# Shaping a nanobody against a bacterial response regulator

Our target is a response regulator from Pseudomonadota with CheY-like receiver, AAA-type ATPase and DNA-binding domains.

Target sequence, which may cover a single domain: MINVLIVDDDELFRAMLEEMVRREGYQVRAVTNGNEALLAIARQPPDLIITDILMPEKDGIELIAELAQRDSRIPIIAVSGGRRAISLEFNLESAALMGVRATLPKPFTRDALRRAIAEALQ

Starting nanobody (VHH), numbered sequentially along the chain: QVQLVESGGGLVQAGGSLRLSCAASESISSLGAMGWFRQAPGPEREFVATINIADGIAYYRNSVKGRFTISRDNAKNTVYLQMNNMKPEDTAVYYCAAVRKIRDYYFRPPRYWGQGTQVTVSS

Here is the predicted structure of the unmutated complex.
Amino acid sequence: MINVLIVDDDELFRAMLEEMVRREGYQVRAVTNGNEALLAIARQPPDLIITDILMPEKDGIELIAELAQRDSRIPIIAVSGGRRAISLEFNLESAALMGVRATLPKPFTRDALRRAIAEALQ
Amino acid sequence: QVQLVESGGGLVQAGGSLRLSCAASESISSLGAMGWFRQAPGPEREFVATINIADGIAYYRNSVKGRFTISRDNAKNTVYLQMNNMKPEDTAVYYCAAVRKIRDYYFRPPRYWGQGTQVTVSS
């Protein structure tokens, strides 16, 4: 059974993404920040992480960097939902450079998410 | 295809400094991010530092924070890695890497790599 960990501090988007992923036939857990994500990973490693990179505290870039330092091989999809003009696309490019398997600027379609998950899990 | 050429590698004593350069074959203003990875004997390249080209925001591997600084010079199409207070554990082949600006959904974004430059830190 494929287990997906969602990391996103936006309650409404997190709930929507959780339902979208569950509808694709995956088990899903959701947490609200990078520190919660690290605890969840230690308790039960997921098969895939979907993380928003624009979070106020331990952001998604810091989470990606921490997992890389731990030599984690868990595939990561980086998602951006920021409406701030300066940081949105720029942080996704840094995540892409760090080797995340996909980048999805919000908003994205169900088809785009399904394809990104399938690509990341190969 | 973006070509990346590293230079500035060599031998340095522990505690010393070295500056790596990465020249891009096209304007780096057309790229989204550039960065440095390194590979010691072992299976994988490890992340060292990244810089977002548009805003200059940098991220670092924890073990190099405070010792290494990544910077860009758009006029020279070059990214630099200033490495200070070097340690034997920094010994590796250093690779420059880049990605293009993300303008749409981008599944499995390609990373462009240089050929690498050897850095050796003697004790």

Every structure here, and the direction of every change in binding, is a computed prediction that no measurement has confirmed.

## Step 1: R100F

We begin in the binder's CDR3 loop with R100F, and the design ranks about the same. The arginine only grazes target Glu93, and so does the phenylalanine. A backbone hydrogen bond between binder Arg108 and target Arg101 also disappears. Trading a positive charge for an aromatic ring seems to matter little at such a marginal contact. The starting design remains the running best.

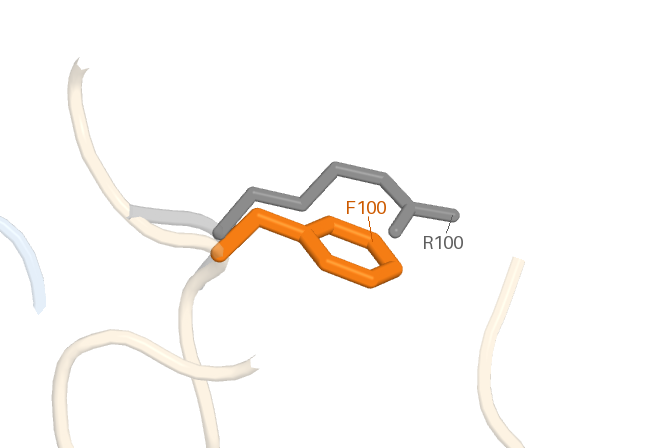
R100F, with the old side chain in gray and the new one in orange; target residues, blue in these close-ups, are too distant to appear here. Each close-up shows one of several predicted models, with close polar atoms joined by dashes; the text follows the consensus of the predictions, so the two can differ.

## Step 2: Y106V

Further along CDR3, Y106V is predicted to improve binding. The tyrosine merely brushes target Ala102 and Thr103, whereas the valine forms a backbone-to-backbone hydrogen bond with Thr103, which lies in a strand. Valine is branched close to the main chain and favors extended conformations, so it plausibly helps the loop pair with that strand.

Next door, binder Tyr105 leaves target Ala112 for Ala116 and Glu119, hydrogen bonding to the glutamate. We carry Y106V forward.

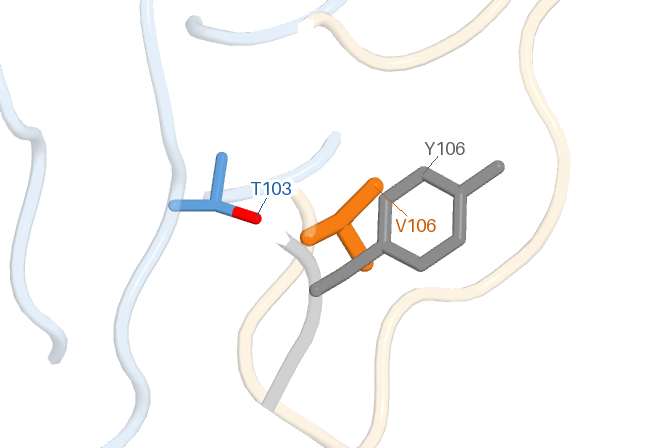
Y106V beside target Thr103.

## Step 3: I102L, R103E and D104P

With I102L, R103E and D104P together in CDR3, the design ranks lower. Leucine keeps isoleucine's contacts with target Leu92, Glu93 and Thr103. The new glutamate loses arginine's faint touch on target Pro105, while the new proline settles against that residue.

Elsewhere, binder Tyr105 loses target Ala116. The charge reversal or proline's stiff backbone may disturb the loop, but we cannot separate their effects. We keep none of these.

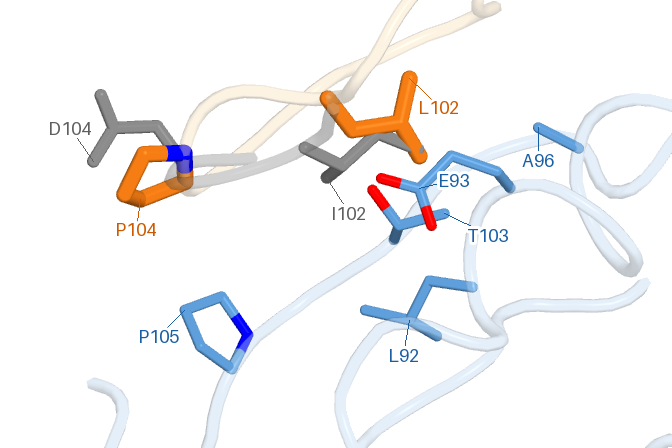
I102L and D104P with target Leu92, Glu93, Ala96, Thr103 and Pro105.

## Step 4: I57D, Y105V and F107L

Combining I57D in CDR2 with Y105V and F107L in CDR3 leaves predicted affinity essentially unchanged. The aspartate scarcely reaches target Glu89. Binder Val105 retains target Leu104 but gives up the tyrosine's contacts with Arg115, Ala116 and Glu119.

Notice that binder Leu107 now covers those same helix residues, where phenylalanine lay against target Arg101 and Glu119. One position appears to compensate for the other. The running best stays as it is.

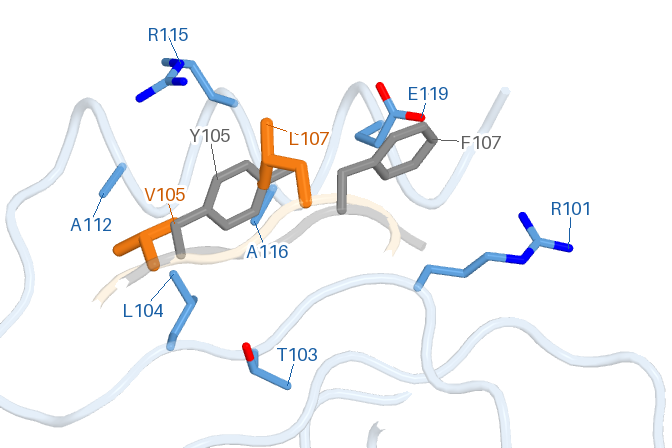
Y105V and F107L among target residues including Arg101, Leu104, Arg115, Ala116 and Glu119.

## Step 5: A54G, I102L and F107I

The set of A54G in CDR2 with I102L and F107I in CDR3 is disfavored by the calculation. Binder position 54 has no stable target contact either way, and position 102 keeps its partners. Binder Ile107 leaves target Arg101 to lie on Arg115, Ala116 and Glu119.

Meanwhile, binder Tyr105 loses its contact with target Ala116 and its hydrogen bond to Glu119. Perhaps the isoleucine and tyrosine compete for this helix. We set the combination aside.

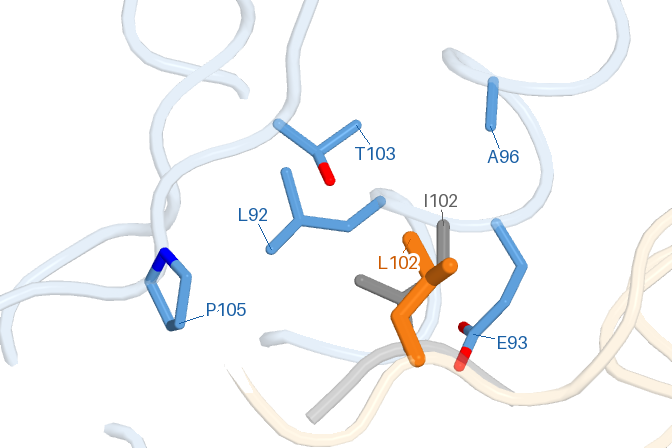
I102L against target Leu92, Glu93, Ala96, Thr103 and Pro105.

## Step 6: R103W

A single CDR3 substitution, R103W, is predicted to impair binding severely. The arginine only skims target Pro105, yet with tryptophan the nanobody can no longer be placed reliably on the target. The bulky ring may not fit, or the loop may need the charge; the old contacts do not explain so large an effect. The binder keeps Arg103.

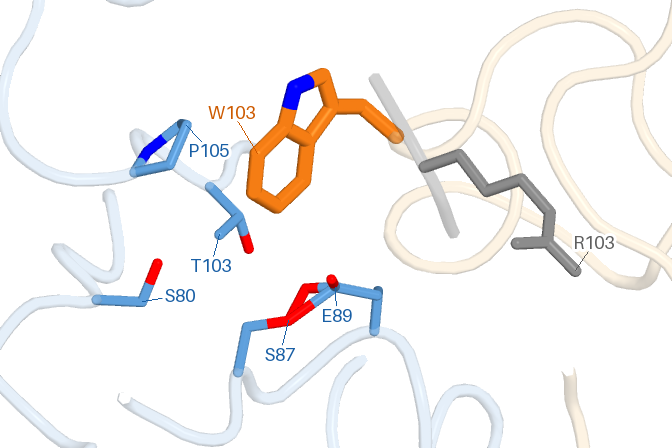
R103W with target Ser80, Ser87, Glu89, Thr103 and Pro105.

## Step 7: Y59F, A97F and R108N

When Y59F in CDR2 joins A97F and R108N in CDR3, the design ranks far lower. No dependable complex emerges, so we reason from the old contacts. Binder Tyr59 hydrogen bonds to target Asp59, and phenylalanine lacks its hydroxyl. Binder Arg108 pairs its backbone with target Arg101, and binder Ala97 hardly reaches target Leu97.

Lost polar contacts or crowding by the ring that replaces alanine could each contribute. None of these substitutions is retained.

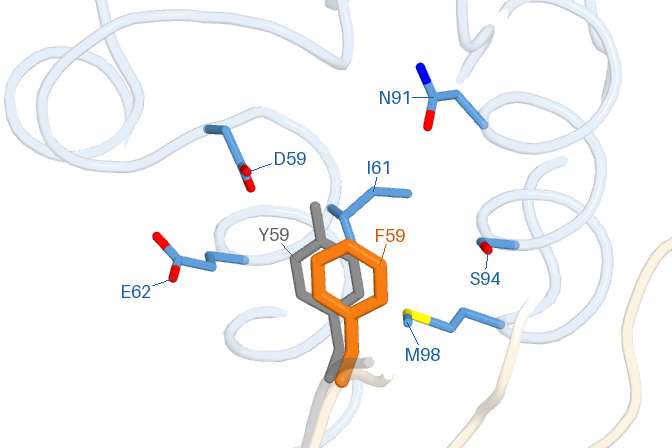
Y59F near target Asp59, Ile61, Glu62, Asn91, Ser94 and Met98.

## Step 8: D55G, D104P and F107I

With D55G in CDR2 and D104P and F107I in CDR3, predicted affinity decreases. Binder position 55 stays at the fringe of target Phe90, and the proline loses aspartate's light contacts with target Thr103 and Pro105. Binder Ile107 rests on target Ala116 and Glu119.

As in step 5, binder Tyr105 loses target Ala116 and the hydrogen bond to Glu119. That repetition supports the idea of competition, although F107I is not isolated. The running best is unchanged.

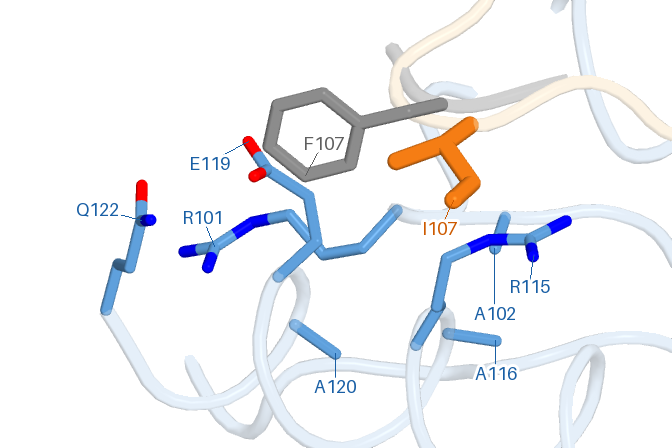
F107I among target residues including Arg101, Arg115, Ala116 and Glu119.

## Step 9: I102H, Y105G and R108D

The CDR3 substitutions I102H, Y105G and R108D are strongly disfavored by the calculation. Histidine holds target Leu92 and Glu93 but loses Thr103. Glycine gives up the tyrosine's hold on target Leu104 and the neighboring helix, and aspartate loses the backbone pairing with target Arg101.

The whole binder shifts as well. Aspartate might look like a natural partner for that arginine, but any attraction apparently fails to offset the losses along the loop. We discard the set.

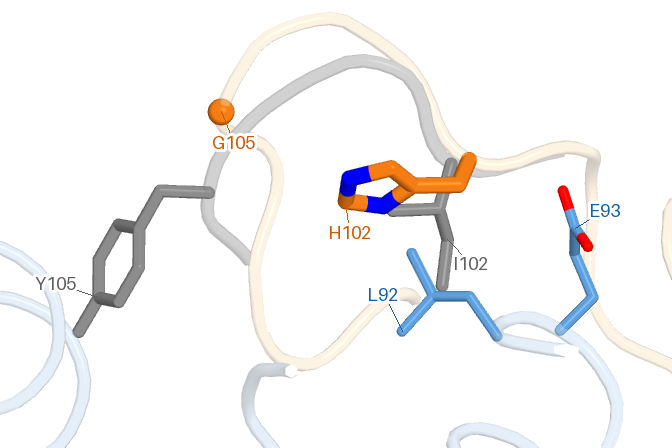
I102H and Y105G near target Leu92 and Glu93, with the old binder laid onto the new pose.

## Step 10: D104G

On its own, D104G in CDR3 makes no clear difference to the ranking. Glycine, like aspartate, sits just within reach of target Thr103 and Pro105, and binder Val106 gains a further backbone hydrogen bond to Thr103. The acidic side chain seems dispensable, but removing it is not enough to displace the running best.

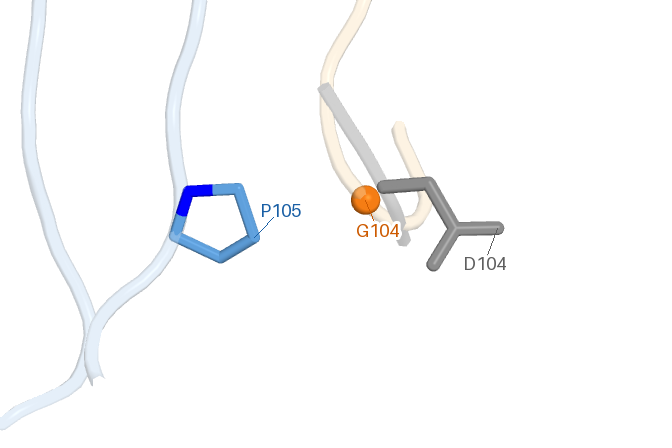
D104G beside target Pro105.

## Step 11: A33M, M34V and P109Y

For A33M and M34V in CDR1 with P109Y in CDR3, predicted affinity decreases sharply. Beforehand, binder Ala33 sits against target Glu93, binder Met34 grazes target Leu97, and binder Pro109 rests on target Ala96. Afterward, the calculation finds no trustworthy arrangement.

Compact residues facing the target helix have become bulky, so crowding is a reasonable guess, though we cannot single out a substitution. We stay with the running best.

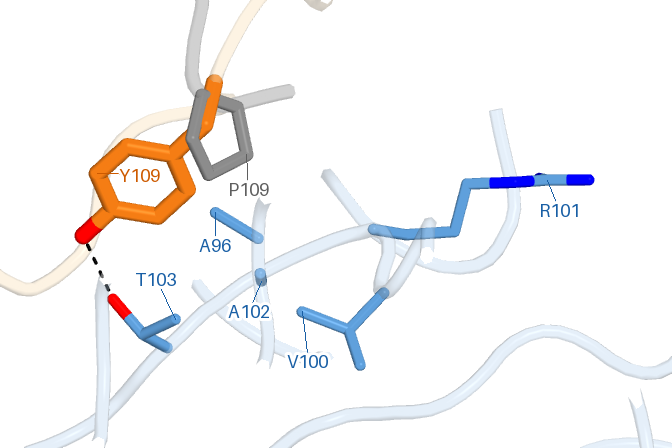
P109Y with target Ala96, Val100, Arg101, Ala102 and Thr103.

## Step 12: D104G, Y105V and F107L

Together in CDR3, D104G, Y105V and F107L are favored by the calculation. The glycine remains peripheral, binder Val105 keeps only target Leu104, and binder Leu107 takes up target Arg115 and Ala116. Farther away, binder Asn52 and Asp55 close onto target Phe90, and binder Glu44 gains a salt bridge with target Arg73.

Recall that D104G alone is neutral, as is the other pair when accompanied by I57D. Glycine's flexibility may help the smaller hydrophobic side chains settle, but the credit belongs to the combination. All three join Y106V in the running best.

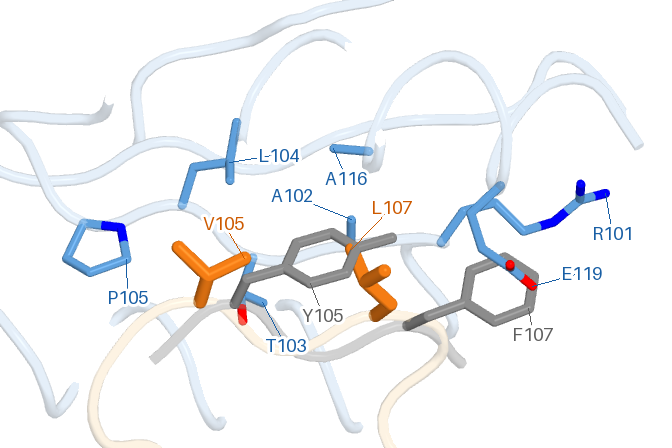
Y105V and F107L with target residues including Arg101, Leu104, Ala116 and Glu119.

## Step 13: N52I, Y59H and V99H

Introducing N52I and Y59H in CDR2 with V99H in CDR3 is predicted to impair binding greatly. Isoleucine touches target Phe90 and Asn91 but cannot supply asparagine's hydrogen bond to the Phe90 backbone. Binder His59 keeps target Ile61, losing Glu62 and the hydrogen bond to Asp59. Binder His99 retains target Ala96 and Leu97 but loses Glu93.

The losses may add up, and a polar ring may suit that hydrophobic patch less well than valine. Nothing here is carried forward.

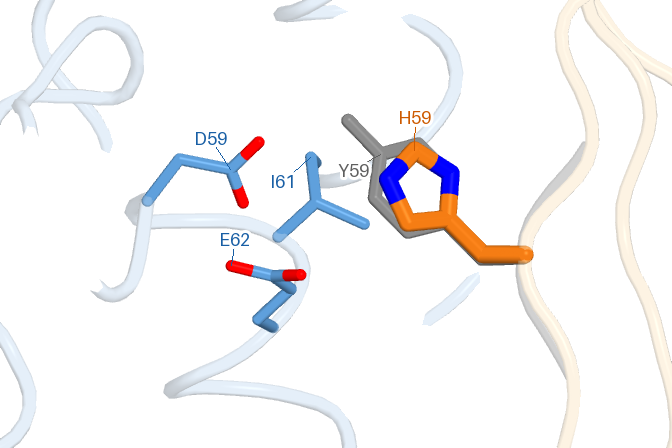
Y59H beside target Asp59, Ile61 and Glu62.

## Step 14: N52S, I57D and I102L

With N52S and I57D in CDR2 and I102L in CDR3, the design ranks higher. Serine stays against target Phe90 without the hydrogen bond to its backbone. Binder Asp57 now meets Phe90, unlike the isoleucine it replaces, as binder Asp55 withdraws. Binder Leu102 preserves the earlier contacts, and binder Leu107 gains target Glu119.

Binder Tyr59 also loses its hydrogen bond to target Asp59, so the contacts explain the gain only partly. Since I102L also appears in lower-ranked designs and I57D in a neutral one, context probably matters. The whole set enters the running best.

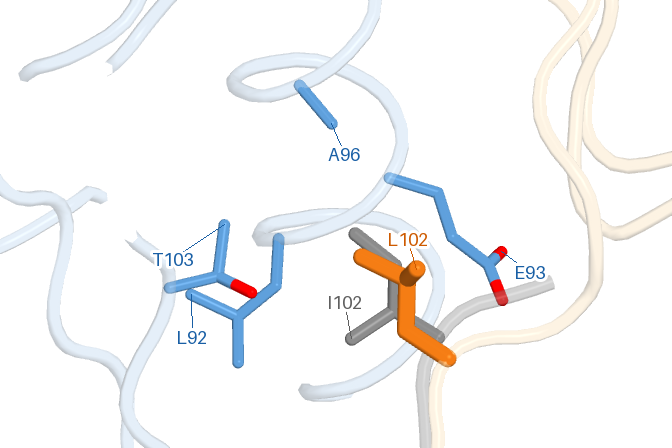
I102L with target Leu92, Glu93, Ala96 and Thr103.

## Step 15: A58W

In CDR2, A58W is neither favored nor disfavored. Despite its size, tryptophan makes only the same glancing contact with target Phe90 as alanine, while binder Leu107 loses target Arg115. Extra hydrophobic surface seems to offer little unless it lies against the target. The binder keeps Ala58.

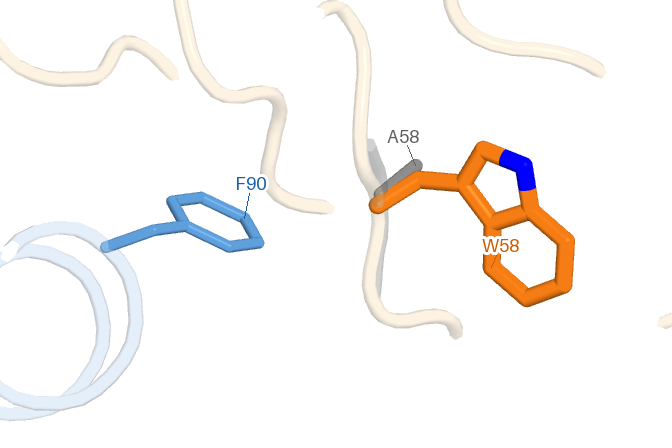
A58W beside target Phe90.

## Step 16: D57S, A58T and P110E

The design with D57S and A58T in CDR2 and P110E in CDR3 ranks about level with the running best. Both CDR2 positions lose touch with target Phe90, and binder position 110 has no lasting contact before or after. This suggests that the contact made by binder Asp57 is not essential. We adopt none of the three.

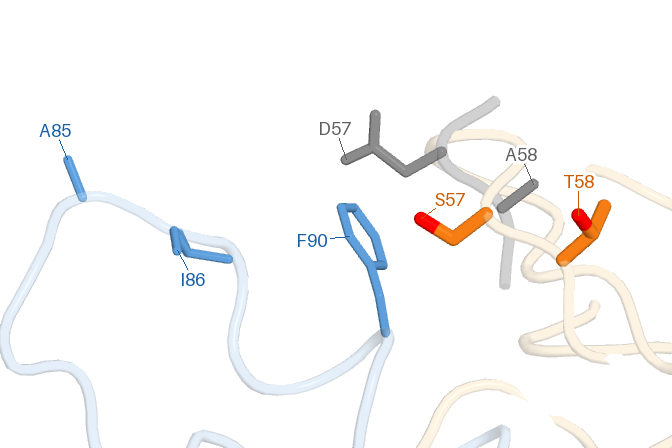
D57S and A58T with target Ala85, Ile86 and Phe90.

## The resulting design

The best design overall comes from step 14 and ranks far higher than the start, with a confidently modelled interface. It carries N52S, I57D, I102L, D104G, Y105V, Y106V and F107L.

Final sequence: QVQLVESGGGLVQAGGSLRLSCAASESISSLGAMGWFRQAPGPEREFVATISIADGDAYYRNSVKGRFTISRDNAKNTVYLQMNNMKPEDTAVYYCAAVRKLRGVVLRPPRYWGQGTQVTVSS

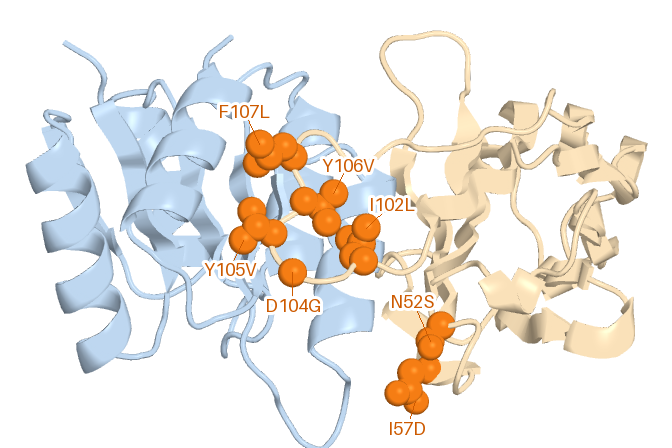
The final complex, with the target in pale blue, the binder in pale orange and side chains that differ from the start as orange spheres.

## What this target wants from a binder

First, the predictions favor a CDR3 that pairs its backbone with the target, binder Val106 with target Thr103 and binder Arg108 with target Arg101. Y106V is the only substitution predicted to help on its own. Around it, aliphatic side chains are favored in combination: binder Leu102 against target Leu92, Glu93 and Thr103, binder Val105 against target Leu104, and binder Leu107 along target Arg115, Ala116 and Glu119. A flexible Gly104 accompanies them in the loop, and binder Arg108 adds a salt bridge to target Glu119.

Second, they favor close coverage of the target helix from Phe90 to Met98. The binder supplies compact residues at Ala33, Thr50, Ser52, Val99 and Pro109, and framework aromatics at Phe37 and Phe47. Binder Tyr59 lays its ring on target Ile61 and Phe90 and hydrogen bonds to Asn91, while binder Arg111 hydrogen bonds to the backbone of target Leu97.

As for what to avoid in the binder, the predictions clearly disfavor tryptophan at 103. They also disfavor combinations that enlarge positions 33, 97, 99 or 109, replace Tyr59 or Arg108, strip the side chain from 105, put proline at 104, or pair Ile107 with Tyr105. Those warnings come from grouped substitutions, so each is less certain individually.